# Reading a Helical Binder Against a DUF982 Domain, Swap by Swap

The target is a DUF982 domain-containing protein from Rhizobiaceae. The binder is an 83-residue minibinder built from four helices.

Target sequence: MSTIDPKHWSKPVTFRVGPGLTFTVTNTEDAARYLLDRWSGEAGPAHKMARQACLDVLAEGLEPEEARSAFIAACEEAGMEVMPEGFHTRPQPRPKKKKGW

Starting binder sequence: SLKEIIEQVISQLKKKGEYTLVVALRLAYKLFPEMEGPDEEDEEEIIDILREYLESGEESSLKFLTRALKLIIKILRRKLKKQ

Modelled complex:
């Protein structure tokens, strides 16, 4: 398999991309994939800086937490709400509705 | 061309399961056009390193790719300061 460390973060980032739709990223490699392949918002200066930070981390020129911080900034630039630490996939019962539809 | 050799390197890396390096090269390649890209001399140096990877064995290949990535980052940082 891969011989390169994906550069895990000590704390994940969970962010909202739409109504009831969140994603969680835990490492620099997956953050980079999201920036490259799944980005649906505007790709402004913070998006560019996040891609640069991820590359720097993967090439061992920057600490993984720097890429995490840059990724959060890119999410905020695109209008994606970043959840506080301790949130996951929103397993709590969004009280209103577990009723199905 | 740079695009063609990067695609060849990515294809080989995928066969070896080196997906982290695939992501790193894709990041670098996407960033170049947003920053006017490498000049002709830098481009040739990057191509030479990537070609050495394609021609080398497995253990030495990682060293060549790491060198190429560091060179790419150096070029990108230089271009960012001008923007």
């Amino acid at each position: 398999m891969s011989t390169i460390d994906p550069k895990h973060w000590s704390k994940p980032v969970t962010f909202r991309v739409g109504p009831g739709l969140t994603f969680t990223v835990t490492n620099t490699e997956d953050a980079a994939r999201y920036l490259l392949d799944r980005w649906s918002g505007e790709a402004g200066p913070a998006h560019k800086m996040a891609r640069q930070a991820c590359l720097d981390v993967l090439a061992e020129g920057l600490e993984p937490e720097e890429a995490r911080s840059a990724f959060i900034a890119a999410c905020e630039e695109a209008g994606m709400e970043v959840m506080p630490e301790g949130f996951h996939t929103r397993p709590q019962p969004r009280p209103k509705k577990k009723k199905g539809w | 061309s740079l695009k063609e050799i990067i695609e060849q390197v990515i294809s080989q890396l995928k066969k070896k399961g080196e997906y982290t390096l695939v992501v790193a090269l894709r990041l670098a390649y996407k960033l170049f056009p947003e920053m006017e890209g490498p000049d002709e001399e830098d481009e040739e140096e990057i191509i030479d390193i990537l070609r050495e990877y394609l021609e080398s064995g497995e253990e030495s290949s990682l060293k060549f790719l790491t060198r190429a990535l560091k060179l790419i980052i150096k070029i990108l940082r230089r271009k960012l300061k001008k923007q």

The site combines three kinds of surface. The target's floppy start, M1 to P6, offers backbone and small side chains. Its helices supply a greasy patch (A32, L36, C54, L55, L58) ringed by charged and polar residues (E29, R33, D37, K48, R51, Q52, D56). The binder meets all this with helix 2, helix 4 and the loop just before helix 2.

Every structure and every outcome here was computed by a model; nothing was measured in a lab. Each mutant was compared with the best design so far and replaced it only if predicted to bind better.

## 1. E18L + L21F + L27M + L76Y

The mutant bearing these four swaps was predicted to stick to the target worse than the starting design. In the loop before helix 2, binder E18 had hydrogen-bonded to target T3, side chain and backbone; L18 leaned on I4 instead. On helix 2, F21 traded I4 for T3, and M27 lost C54 and L55. On helix 4, Y76 gained firmer contact with Q52. One likely factor is that leucine's greasy side chain cannot replace glutamate's hydrogen bonds, though four swaps moved together.

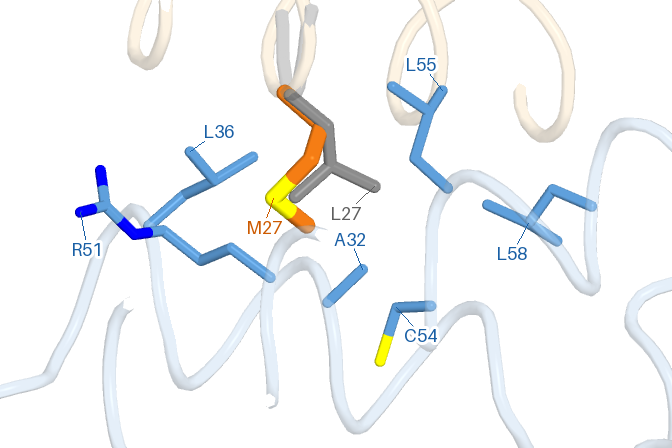
L27M in close-up, with the old side chain gray, the new one orange and target residues A32, L36, R51, C54, L55 and L58 blue. Throughout, dashed lines are the polar contacts of just the one model drawn; the text counts only contacts that most of the models share.

## 2. T20V + L21H + L69I + I73L

With these swaps on the starting design, interaction with the target was predicted to be disfavoured. On helix 2, T20 had hydrogen-bonded to E29 and the backbone of I4; V20 kept touching both but lost the bonds, since valine's side chain cannot form them. H21 still met I4. On helix 4, I69 gained A59 and L73 held L55 and D56. Elsewhere, A24 lost L58 and M35 lost K48. The drop can't be pinned on any one swap.

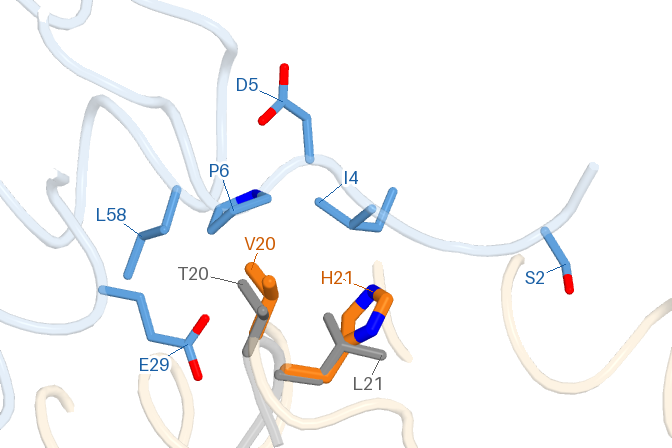
T20V and L21H beside target residues S2, I4, D5, P6, E29 and L58.

## 3. K3R + E52G

This pair seemed not to matter for predicted binding: the mutant came out about level with the starting design, which stayed in place. K3 on helix 1 and E52 on helix 3 had no steady contact with the target, and neither did their replacements. That distance probably explains the flat result. The one shift was at binder V23, which picked up contact with A32.

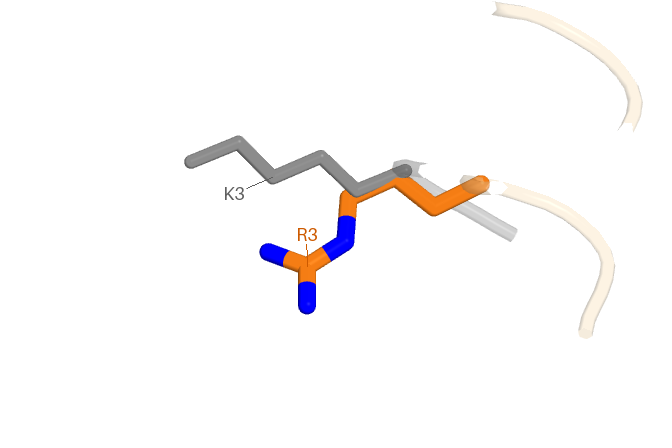
K3R, with no target residue close enough to be drawn.

## 4. E18T + V23W + L69Y

Relative to the starting design, this mutant probably binds far worse, according to the model. E18 had held T3, V23 on helix 2 had rested on R33, and L69 on helix 4 had sat near A59. For the mutant, the model gave no placement reliable enough to read new contacts from. Tryptophan is much bulkier than valine, so crowding at position 23 is one possible reason, but the three swaps can't be separated.

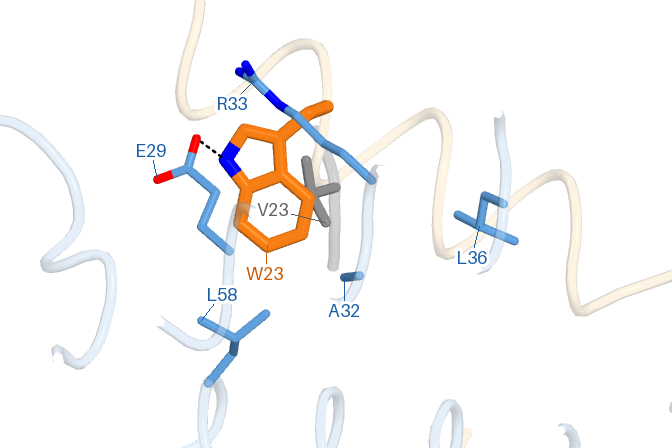
V23W near target residues E29, A32, R33, L36 and L58.

## 5. T20V + G57H

The mutant with this pair was predicted to stick to the target about as well as the starting design, and was not carried forward. V20 again gave up the hydrogen bonds to E29 and the I4 backbone, but it touched I4, E29 and also P6. H57, in a loop, had no steady target contact, like the glycine before it. Perhaps the added greasy contact offset the lost bonds.

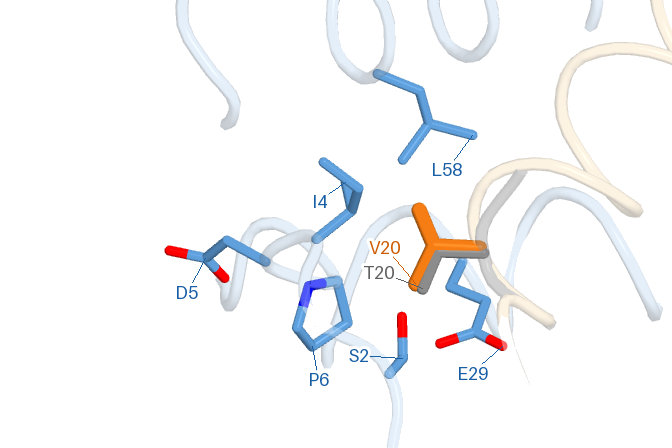
T20V among target residues S2, I4, D5, P6, E29 and L58.

## 6. I46L + Y53A

Under this pair, interaction with the target was predicted to be favoured over the starting design, so both swaps were carried forward. Both positions lie on helix 3, and neither touched the target before or after. The contacts therefore don't explain the gain, and nothing shows which swap mattered.

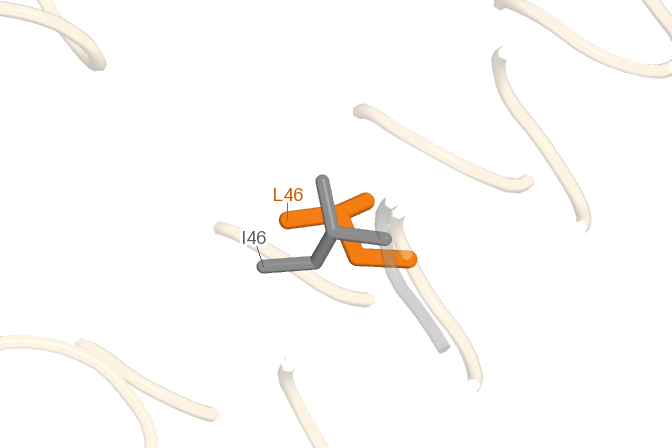
I46L, with no target residue close enough to be drawn.

## 7. E18D + T20V

This combination seemed to hurt predicted binding relative to the new best design. D18 lost steady contact with the target, including the hydrogen bonds E18 had made to T3. V20 touched I4, D5 and E29. Aspartate has the same charge as glutamate but is shorter, so reach may be the problem. T20V had come out neutral beside G57H, which points toward E18D without proving it.

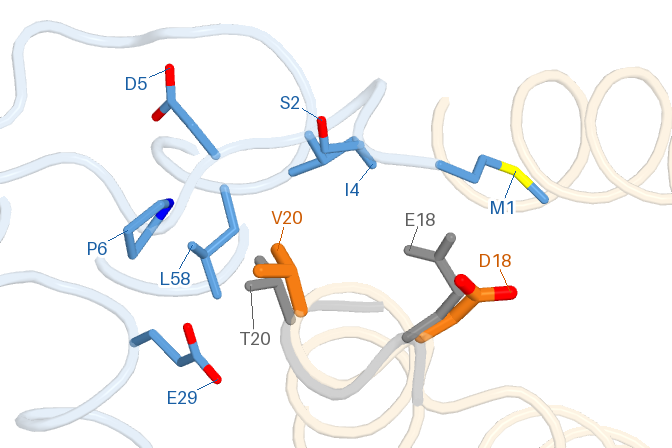
T20V and E18D near target residues M1, S2, I4, D5, P6, E29 and L58.

## 8. E34D + L62K + L76H

Relative to the best design so far, this mutant probably binds worse, by the model's estimate. On helix 2, E34 had formed a salt bridge with target R51; D34 lost it and sat against K48. On helix 4, K62 gained a hydrogen bond to T3 and H76 gained one to Q52. Meanwhile E18 lost a bond to T3, L31 lost R51 and R77 lost the G61 backbone. Aspartate's shorter side chain may account for the broken salt bridge, but not necessarily for the whole result.

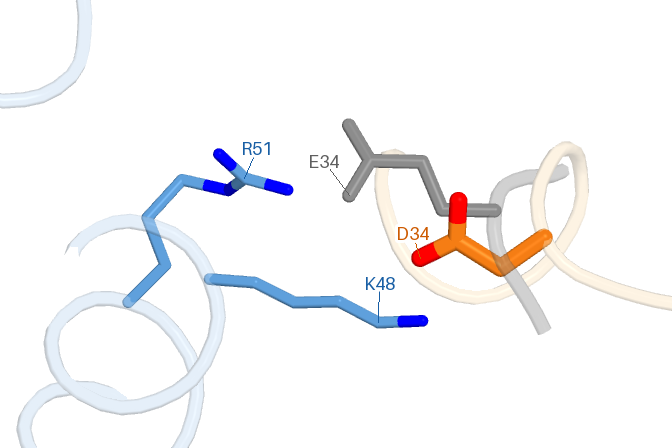
E34D beside target residues K48 and R51.

## 9. A24L + L31M + I73T

The mutant bearing these swaps was predicted to stick to the target far worse than the best design so far. L24, on helix 2, reached more of the greasy patch than alanine had, touching I4, L55 and L58. M31 kept R51 and Q52. On helix 4, T73 gave up the firm contact I73 had with L55 and D56, and E18 lost its hydrogen bonds to T3. A larger residue at position 24 may have disturbed the fit nearby, despite its extra contacts.

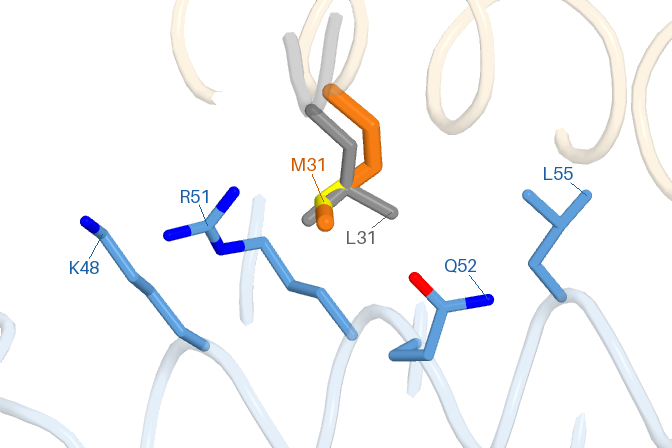
L31M near target residues K48, R51, Q52 and L55.

## 10. R26A + L27Q + L76I + R77Q

With these four swaps, interaction with the target was predicted to be strongly disfavoured relative to the best design so far. R26 had paired with D37 and lain along L36, L27 had filled the pocket between A32, L36, R51, C54 and L55, and R77 had paired with D56. The model offered no dependable placement for the mutant. Putting polar glutamine in a greasy pocket is a plausible cost, as is losing two positive charges that faced acids.

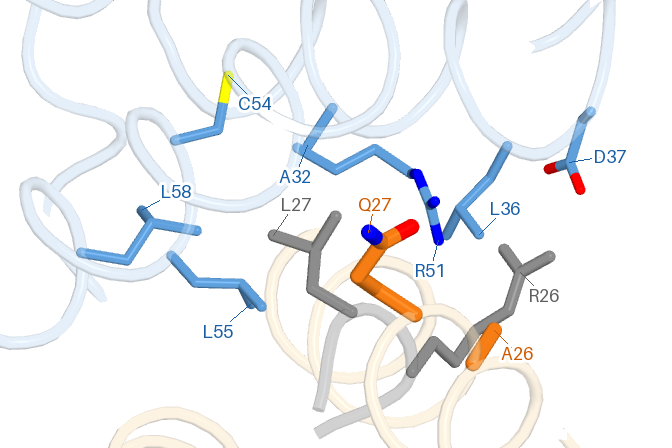
L27Q and R26A near target residues A32, L36, D37, R51, C54, L55 and L58.

## 11. E18L + L21H + L31F + I73R

These swaps together seemed to hurt predicted binding against the best design so far. L18 lost the hydrogen bonds to T3 and touched S2. H21 kept I4, and F31 kept R51 and Q52 while adding K48. R73 met D56 and G61 but left L55. As before, the loss at position 18 fits leucine's inability to hydrogen-bond through its side chain, though three other swaps came with it.

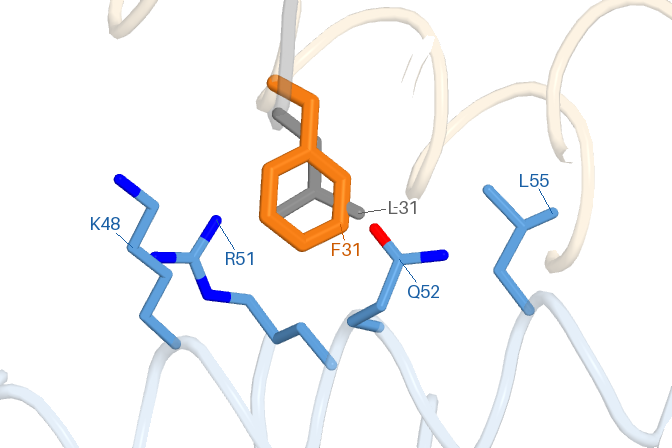
L31F beside target residues K48, R51, Q52 and L55.

## 12. Y19H + T20V + E45R + G57H

Relative to the best design so far, this mutant probably binds better, the model suggested, and all four swaps were carried forward. At the start of helix 2, Y19 had made only marginal contact with E29 and R33; H19 hydrogen-bonded to E29. V20 touched I4, D5, P6 and E29 without the threonine's bonds. R45 and H57 stayed clear of the target. The new polar contact at E29 may have helped, but the four were never tested apart.

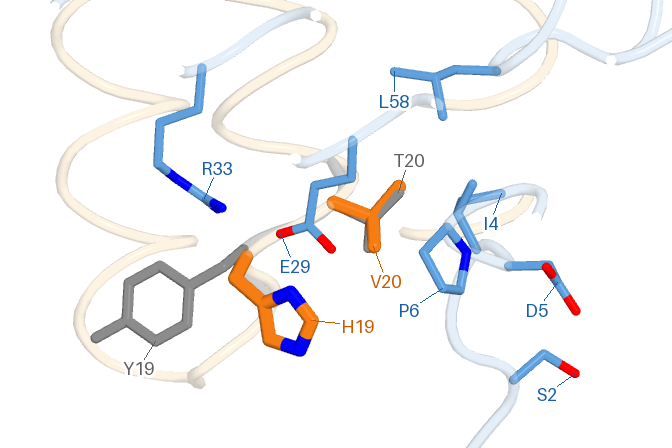
T20V and Y19H near target residues S2, I4, D5, P6, E29, R33 and L58.

## 13. A24M + L62P

The mutant with this pair was predicted to stick to the target far worse than the best design so far. M24 gained L55 and A59 while keeping L58. P62, on helix 4, touched T3 where leucine had met S2 and I4. Farther along that helix, I73 lost D56 and R77 lost the G61 backbone. Proline tends to break helices, which could explain those losses, but A24M may share the blame.

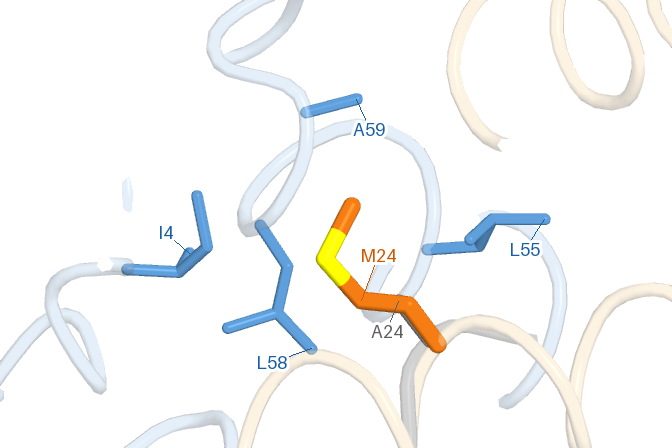
A24M near target residues I4, L55, L58 and A59.

## 14. L21D + V23M

With this pair, interaction with the target was predicted to be strongly disfavoured relative to the best design so far. L21 had rested on I4; D21 made no steady contact. M23 spread across E29, A32, R33 and L58, where valine had touched only E29. A charged aspartate is a poor partner for greasy I4, which may outweigh methionine's extra contacts.

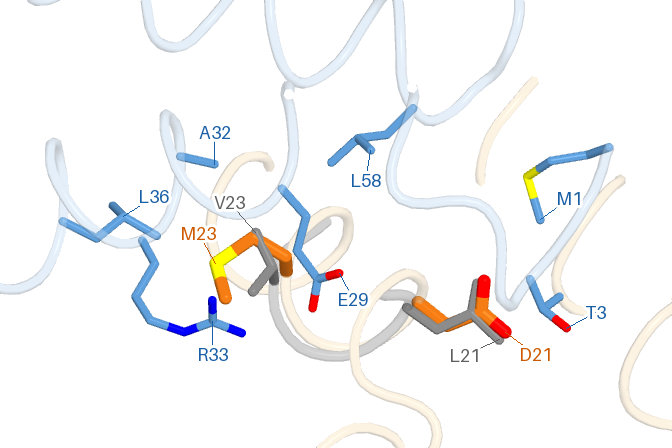
V23M and L21D near target residues M1, T3, E29, A32, R33, L36 and L58.

## 15. E34Q + L80Y

This pair seemed to hurt predicted binding compared with the best design so far. Q34 still hydrogen-bonded to R51, but the salt bridge was gone. At the far end of helix 4, Y80 kept M49 and lost Q52. Glutamine is close to glutamate in size but carries no charge, so the missing attraction to R51 may be part of the cost.

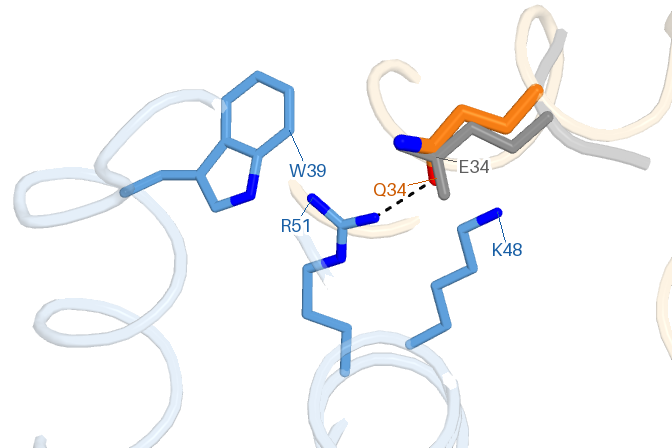
E34Q near target residues W39, K48 and R51.

## 16. A24I + E34N + L69I

Relative to the best design so far, this mutant probably binds far worse, in the model's judgment. I24 added L55 to L58. N34 lost the salt bridge with R51 and touched K48, while I69 had no steady contact. On helix 4, I73 lost D56, R77 lost the G61 backbone and L80 lost M49. Uncharged asparagine cannot pair with R51 as glutamate did, one likely reason among several.

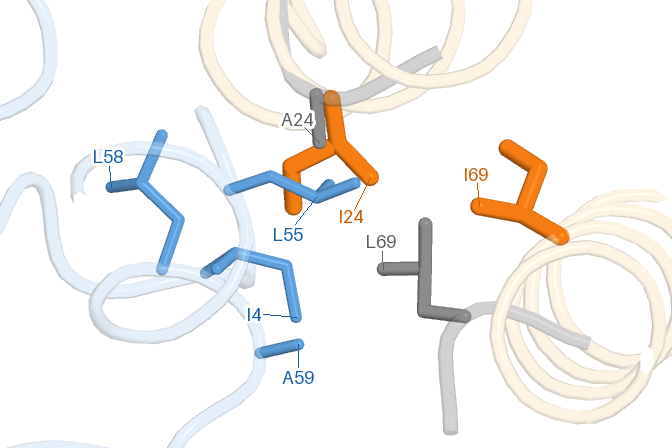
A24I and L69I near target residues I4, L55, L58 and A59.

## 17. M35Y + R77N + Q83D

The mutant bearing these three swaps was predicted to stick to the target better than the best design so far, and it took that place. On helix 2, Y35 hydrogen-bonded to Q52 and sat against it and K48, which M35 had only grazed. N77 gave up R77's links to D56 and G61 for a hydrogen bond to Q52. In the tail, D83 formed a salt bridge with K48, as opposite charges would allow. Which swap helped most is unknown.

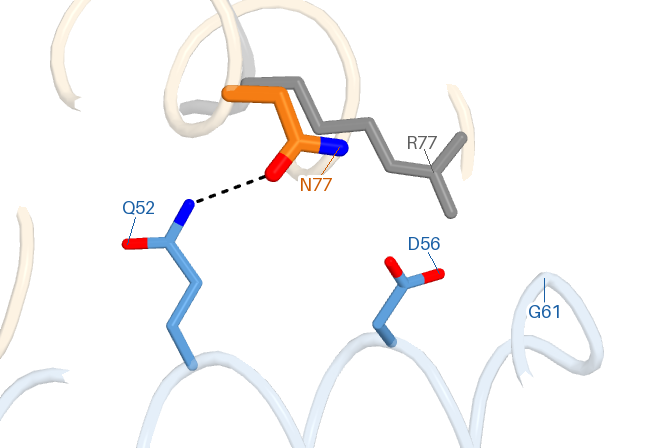
R77N near target residues Q52, D56 and G61.

## The design that came out on top

The last mutant was the best overall, predicted to bind far better than the starting design. It carries I46L, Y53A, Y19H, T20V, E45R, G57H, M35Y, R77N and Q83D.

Final binder sequence: SLKEIIEQVISQLKKKGEHVLVVALRLAYKLFPEYEGPDEEDEERLIDILREALESHEESSLKFLTRALKLIIKILNRKLKKD

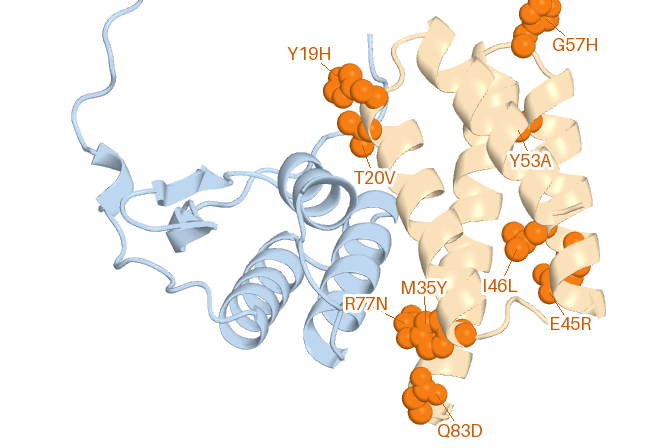
The whole final complex, with the target pale blue, the binder pale orange and the side chains that differ from the start shown as orange spheres.

## What this target wants from a binder

Next to the target's floppy start, the predictions favor glutamate at binder position 18, where it hydrogen-bonds to T3. Leucine, threonine and aspartate there all appeared in losing mutants, though never alone. Position 20 is more forgiving: valine appeared in both winning and losing company. Position 21 seems to want a greasy leucine against I4.

At the center, the predictions favor keeping L27 in its greasy pocket and a small alanine at 24. Leucine, methionine and isoleucine at 24 each gained contacts, yet every mutant carrying one fell far behind. More contact is not always a better fit. V23 also looks best left modest in size, and I73 best left greasy, with the same caution about shared trials.

Around the rim, charge and reach matter. R26 faces D37, and E34 faces R51; aspartate, glutamine and asparagine at 34 all came with losses. Near K48 and Q52, the predictions favor a tyrosine at 35, an asparagine at 77 and an acid at 83, as a set.

Avoid polar side chains in the greasy pocket, bulk at 24 and proline in helix 4. And leave room for surprise: I46L and Y53A improved the prediction without touching the target at all.